Scientist: The target is 3-oxoadipate CoA-transferase subunit A from Acinetobacter baylyi.

Target sequence: MIDKSAATLTEALSQIHDGATILIGGFGTAGQPAELIDGLIELGRKNLTIVSNNAGNGDYGLAKLLKTGAVKKIICSFPRQADSYVFDELYRAGKIELEIVPQGNLACRIQAAGMGLGPIYTPTGFGTLLAEGKPTLNFDGKDYVLENPIKADFALIKAYKGDRWGNLVYRKSARNFGPIMAMAANVTIAQVSEVVALGELDPENVVTPGIFVQHVVPVQSTPASAAP

Starting minibinder: ETPKERIAYRVAKEYLGIGPERVFFIDYKDQLLVNMIEDPDGEFIELPVMVPEDASLEEYEEALINYFENR

Predicted complex (target, then binder):
Amino acid sequence: MIDKSAATLTEALSQIHDGATILIGGFGTAGQPAELIDGLIELGRKNLTIVSNNAGNGDYGLAKLLKTGAVKKIICSFPRQADSYVFDELYRAGKIELEIVPQGNLACRIQAAGMGLGPIYTPTGFGTLLAEGKPTLNFDGKDYVLENPIKADFALIKAYKGDRWGNLVYRKSARNFGPIMAMAANVTIAQVSEVVALGELDPENVVTPGIFVQHVVPVQSTPASAAP
Amino acid sequence: ETPKERIAYRVAKEYLGIGPERVFFIDYKDQLLVNMIEDPDGEFIELPVMVPEDASLEEYEEALINYFENR
């Protein structure tokens, strides 16, 4: 019997090793898998590479992970925002490496990995430091930069509901990078508000088919600091 | 806000019609990245402009303007 919800949060995260590359879902604070991130912190791993849209806010979720010193490198689109002081302090102190990837390129590189594609040509970043050392191509009078897929060891994502086969549904506002990240990792771990019986999910609403998901972990949202 | 932020906001408004909430800054290596997010009807377009961190305010403004005039 296939039951991808059988593992505890800690058991689901147990394969994560030092030096892993990890996709972490969310857009700003929305859809961030805060409980999985807390579990990752508890494991005490080091030298992690994190791929995310943002670099965290305040002192919770992704920012809390960064504050532990576990993260060697972050690959993201929007590291600096009004309350990104944890990232800012680490970055200015030289304690975290940053790779900036424009959001459209980040999404495309993750999607390419999920589709099993190789490198793709995109126009964003041509003529800037972001294109340095990358092949370029002029096609139909437009300049492109060759970008590699981002395939990760693990993905940590937040969905709304799942079933024991790993099928996931999302709330509209929290879907963001979750679906494409789920497809782009060797091991995808999803936290959900509820695990429902087979047949209870409307097939028309399943955004992430279970074949892409290895663990579904039901969690209770943390009070006051949780974001949807 | 800094003099560089004021310049970037003015250029973003003049060339893209966007406000400060769509302009982001990060020091990256020896560059200042100024990312401007144009959102025409149904599209999300990022325009990363990179300028040497040690540029004068005049050089900085010129680099931003030249980016848009030459794209």

Colleague: All structures and binding effects here are computed with a model, not measured.

Scientist: What does L33->I do in the binder?

Colleague: Predicted binding is much weaker. L33, on the second strand, only grazes target I100 and L130. With isoleucine there is no reliable pose, so the contacts don't explain why such a small swap costs so much.

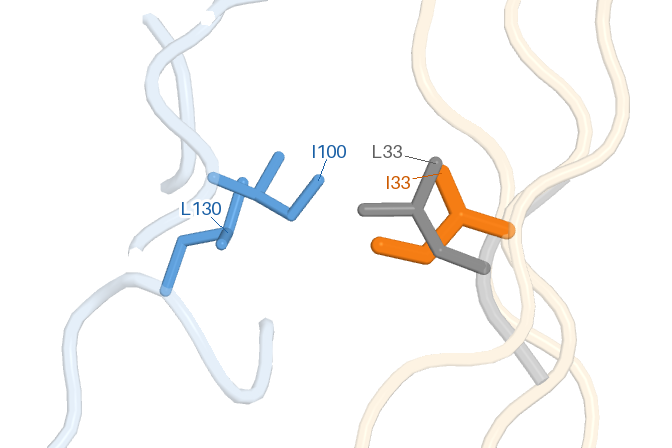
L33->I beside target I100 and L130, with the old side chain gray, the new one orange and the target's residues blue. These views use one predicted model apiece and draw its polar contacts as dashes; some don't hold up in repeat predictions, and the text doesn't count them.

Scientist: And D27->P?

Colleague: The calculation strongly disfavors it. On the first strand, D27 makes a salt bridge with target R80 and a backbone hydrogen bond to target Y91. Proline lacks both the charge and the backbone NH, so it may disrupt both, though its placement is uncertain.

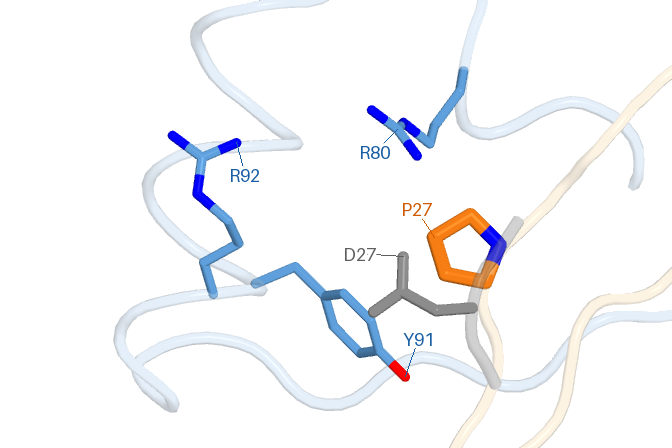
D27->P with target R80, Y91 and R92.

Scientist: How about L33->F + L47->I + Y60->L?

Colleague: The predicted effect is negative. Beyond L33's light touch, these positions hold no steady contact in the parent: L47 lies in a loop and Y60 in the second helix. The new complex is too uncertain to reveal which swap matters.

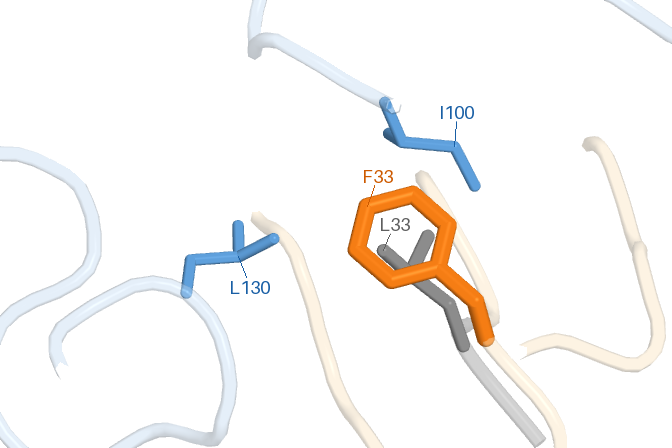
L33->F near target I100 and L130.

Scientist: What happens with K4->E + D27->G + M50->Y?

Colleague: It is predicted to be strongly deleterious. K4, in the first helix, has no steady partner, but M50, on the fourth strand, rests against target T128, L129 and L130. Glycine removes the charge that pairs with target R80, and tyrosine may fit less well than flexible methionine. Without a dependable pose, both remain guesses.

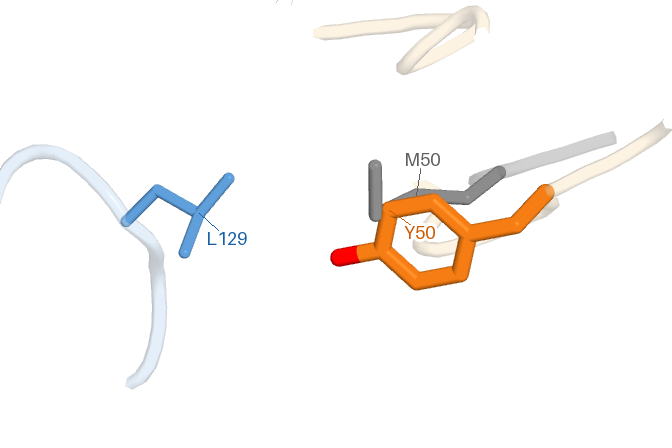
M50->Y near target L129, with the old binder overlaid on the new pose.

Scientist: And E46->Y alone?

Colleague: That is predicted to be neutral, so the parent stays. E46, on the third strand, lies against target P102 and Q103 and hydrogen-bonds to the backbone of Q103 and G104. Tyrosine keeps none of this. The binder shifts, losing some other contacts, while its F24 gains target R80, Q81 and A82, which may compensate.

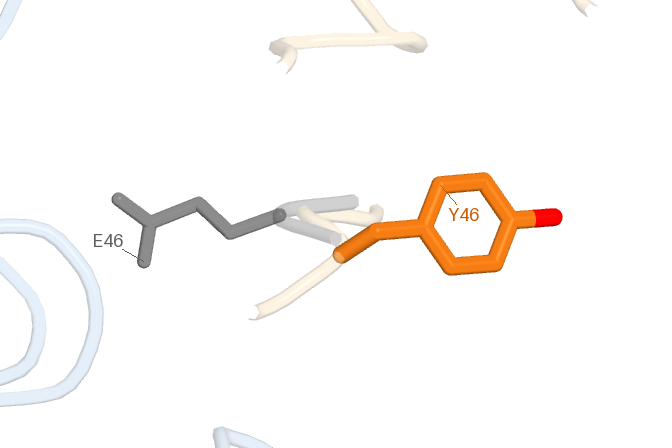
E46->Y, with the old binder overlaid on the new pose and no target residue near enough to draw.

Scientist: What about I26->G + P48->I + L57->D?

Colleague: Predicted binding is weaker. I26, on the first strand, nestles among target P79, R80, Y91, L98 and I100. Loop residue P48 meets target T124 and L130, while L57, in the second helix, has no lasting contact. Losing I26's hydrophobic side chain is a plausible cause, but the swaps come together and the new pose is unreliable.

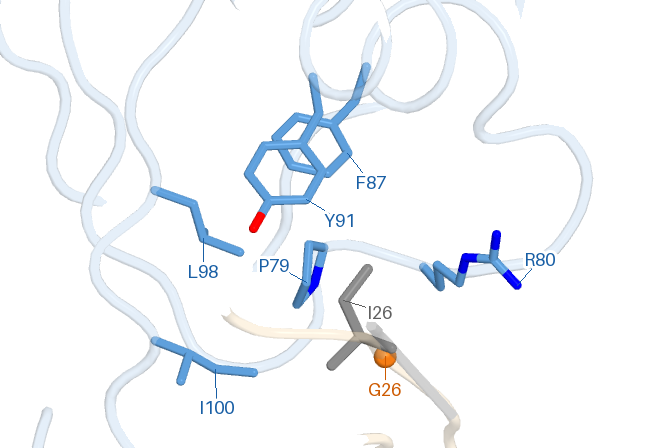
I26->G among target P79, R80, F87, Y91, L98 and I100.

Scientist: How does Y28->N + F44->L + E46->H fare?

Colleague: It is heavily disfavored by the calculation. Y28, on the first strand, covers target L98, E99, I100 and L130 and hydrogen-bonds to I100's backbone. F44 and E46, on the third strand, both meet target Q103. Small, polar asparagine probably cannot replace the ring's packing, though no trustworthy pose emerges and no swap is isolated.

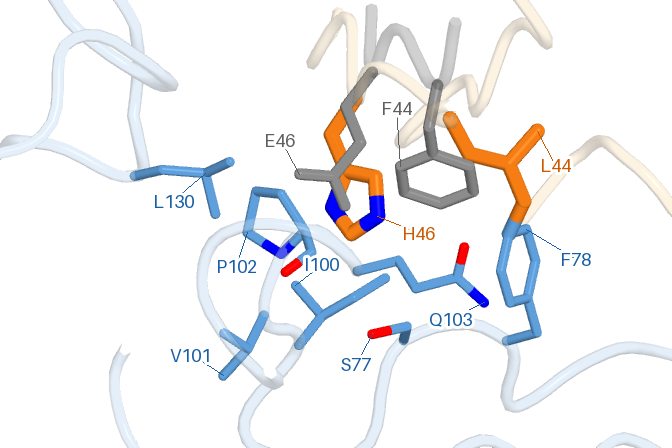
E46->H and F44->L near target F78, P102 and Q103, with the old binder overlaid on the new pose.

Scientist: And Y9->K + L33->F + Y60->L?

Colleague: Predicted binding is slightly stronger, and this design becomes the parent. F33 settles against target I100 and L130, which leucine only brushed, so the larger ring seems to reach that hydrophobic patch better. Helix positions 9 and 60 make no steady contact before or after. Still, L33->F + Y60->L was disfavored alongside L47->I, so the ring cannot take sole credit.

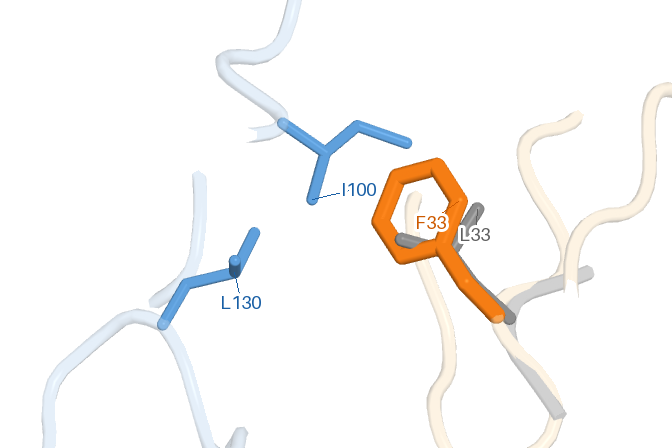
L33->F beside target I100 and L130.

Scientist: What does D27->I + N35->S + E46->A do?

Colleague: Its predicted effect is negative. I27 keeps the backbone bond to target Y91 but loses the salt bridge with R80. On the second strand, S35 gives up a faint touch on target F78. A46 meets F78 instead of bonding to the target backbone at Q103 and G104. The lost polar interactions may outweigh the new contacts made by binder F24 and F25.

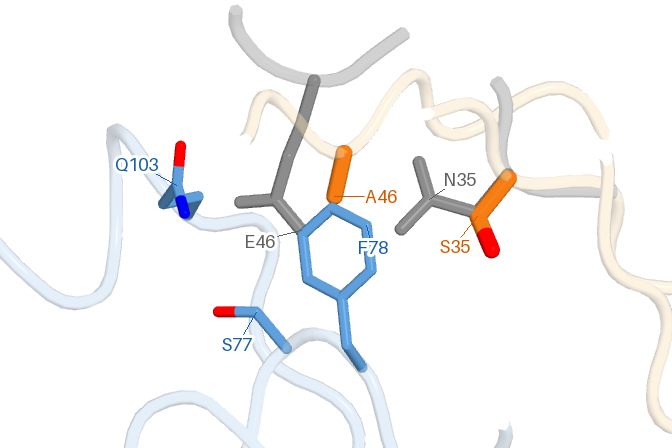
E46->A and N35->S near target S77, F78 and Q103, with the old binder overlaid on the new pose.

Scientist: How about P40->E + L47->I + P48->I?

Colleague: Predicted binding is about the same, and the swaps aren't kept. Loop positions 40 and 47 have no steady target contact either way. Position 48 trades target T124 for P102, perhaps an even exchange.

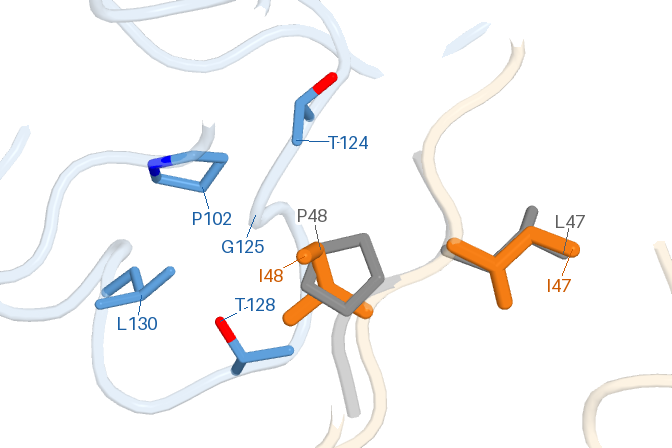
P48->I and L47->I near target P102, T124 and L130.

Scientist: And P40->E + F44->V + L57->D?

Colleague: The predicted effect is neutral, leaving the parent unchanged. V44 meets target F27 and F78 in place of Q103, a reasonable setting for a hydrophobic side chain, while E40 and D57 find no partner. Binder F24 moves from target F78 to R80, Q81 and A82, but binder I37 loses F78 and E46 loses its bond to target G104. Gains and losses may cancel.

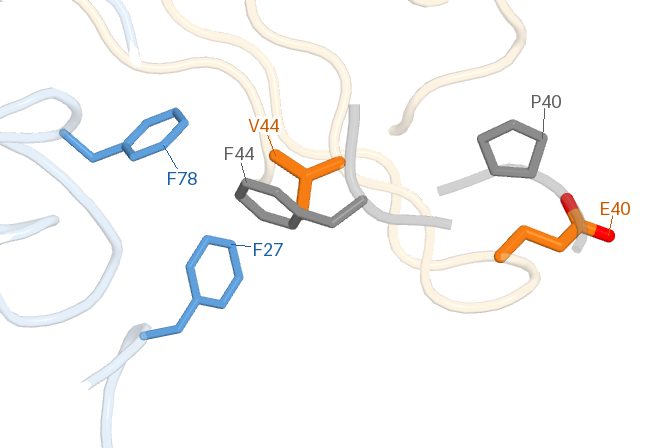
F44->V and P40->E with target F27 and F78, and the old binder overlaid on the new pose.

Scientist: What happens with F33->D?

Colleague: The calculation disfavors it. Aspartate still touches target I100 but loses L130, and contacts rearrange elsewhere. This single swap suggests that the hydrophobic patch suits a large nonpolar ring better than a short, charged side chain.

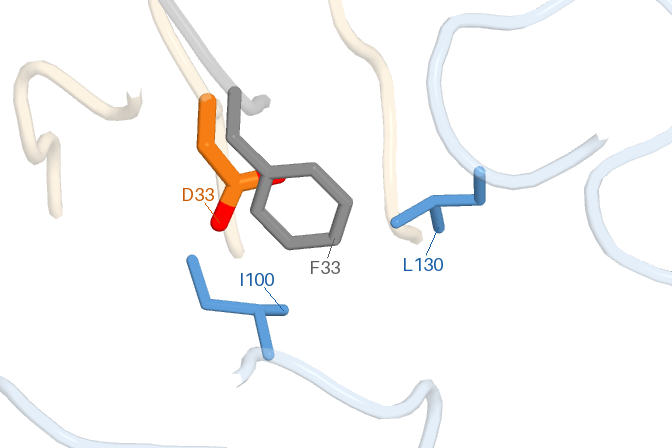
F33->D beside target I100 and L130.

Scientist: What about E14->K + F44->V + P48->I?

Colleague: It is predicted to be beneficial and becomes the parent. I48 lies against target P102 instead of T124, V44 gives up target Q103, and position 14, in the first helix, has no steady contact either way. V44 and I48 each appeared in a neutral design, so their pairing or the charge reversal at 14 might matter. The contacts don't settle it.

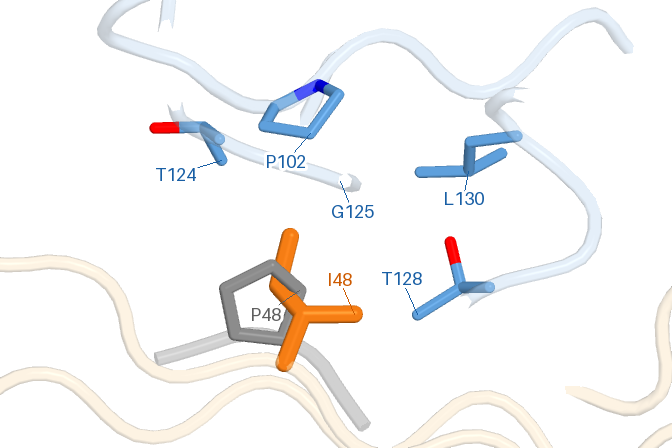
P48->I near target P102, T124 and L130.

Scientist: And P40->E alone?

Colleague: Predicted binding is much stronger, making this the new parent. Neither proline nor glutamate holds a target contact here. Elsewhere, binder R22 gains target A82 and binder F24 moves from target F78 to R80 and Q81, while binder I37 loses F78 and E46 its bond to target G104. Removing proline may let the loop relax, but two neutral designs also carried this swap, so any such benefit seems to depend on the surrounding sequence.

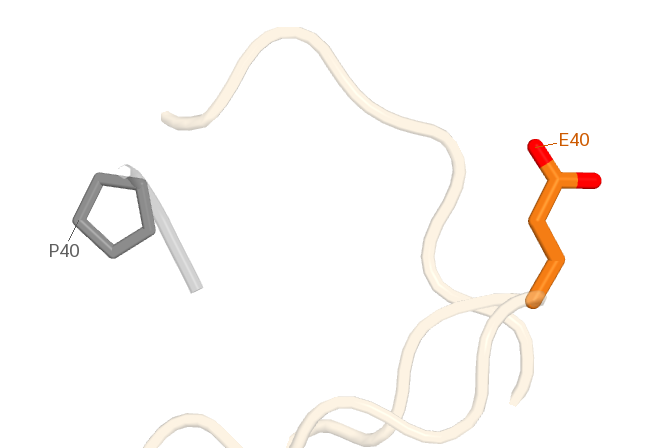
P40->E, with the old binder overlaid on the new pose and no target residue near enough to draw.

Scientist: How does F24->I + N35->M + I48->W fare?

Colleague: The predicted effect is strongly negative. In the parent, F24 spans target R80, Q81 and A82, N35 hydrogen-bonds to the backbone of target S77, and I48 meets target P102. The swaps remove a ring, remove a hydrogen-bonding amide and add considerable bulk. Any could hurt, and the model offers no reliable pose to distinguish them.

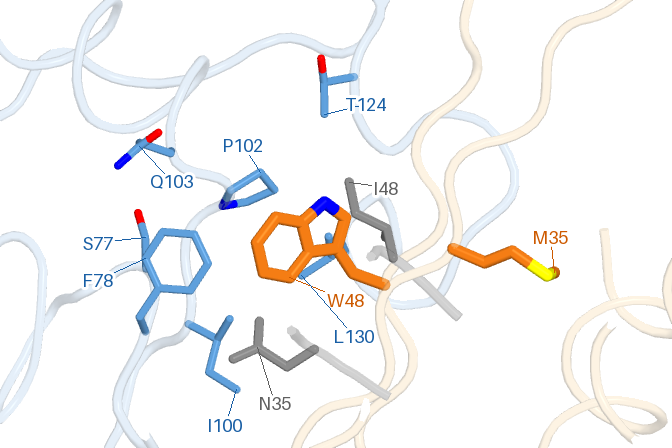
I48->W and N35->M near target S77, F78, P102 and T124.

Scientist: What does M50->Y do by itself?

Colleague: Predicted binding is far weaker. Methionine touches target T128, L129 and L130, whereas tyrosine keeps only L129. Binder R22, I26 and K29 also lose contacts, and gains such as a salt bridge from binder E5 to target R92 apparently don't compensate. A flexible chain probably follows this surface better than a rigid ring.

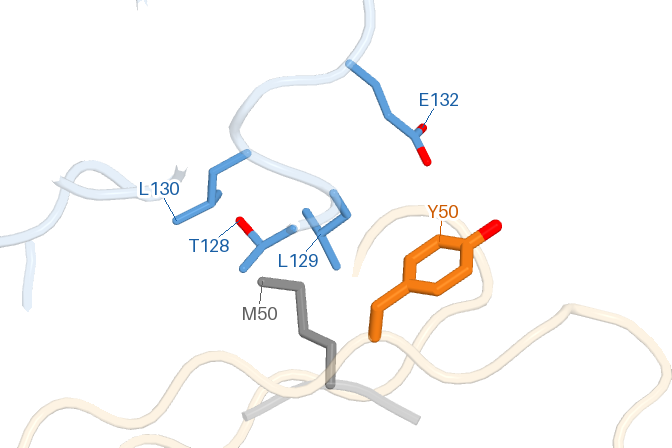
M50->Y with target T128, L129, L130 and E132.

Scientist: Which design comes out best overall?

Colleague: The one carrying Y9->K + E14->K + L33->F + P40->E + F44->V + P48->I + Y60->L. Its predicted binding is much stronger than the starting design's, and its interface is modelled with confidence.

Final sequence: ETPKERIAKRVAKKYLGIGPERVFFIDYKDQLFVNMIEDEDGEVIELIVMVPEDASLEELEEALINYFENR

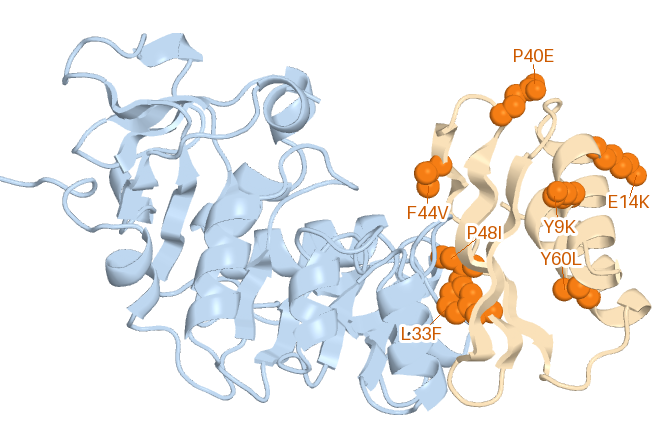
The whole final complex, with the target pale blue, the binder pale orange and side chains that differ from the start as orange spheres.

Scientist: So what does this target want from a binder?

Colleague: The predictions favor strands presenting hydrophobic side chains, supported by hydrogen bonds involving the backbone. On the binder's first strand, aromatic F24 covers target R80 to A82, aliphatic I26 sits among target P79, R80, F87 and Y91, and Y28 lies along target L98 to I100 and bonds to I100's backbone. Binder F25 and D27 add backbone bonds to target R80 and Y91. The preferences at 24, 26 and 28 are inferred from contacts and combined swaps.

Single swaps give clearer predictions: phenylalanine over aspartate at 33, against target I100 and L130, and methionine over tyrosine at 50, against target T128 to L130. The best design also places nonpolar V44 and I48 on target F78 and P102, and polar N35 and E46 at the target backbone of S77 and Q103, though E46 was replaceable by tyrosine in the starting design. Glutamate is favored at 40 in this background despite making no steady contact.

The calculations argue against proline at 27, isoleucine or aspartate at 33, tyrosine at 50 and, less certainly, shrinking the large side chains of the first strand.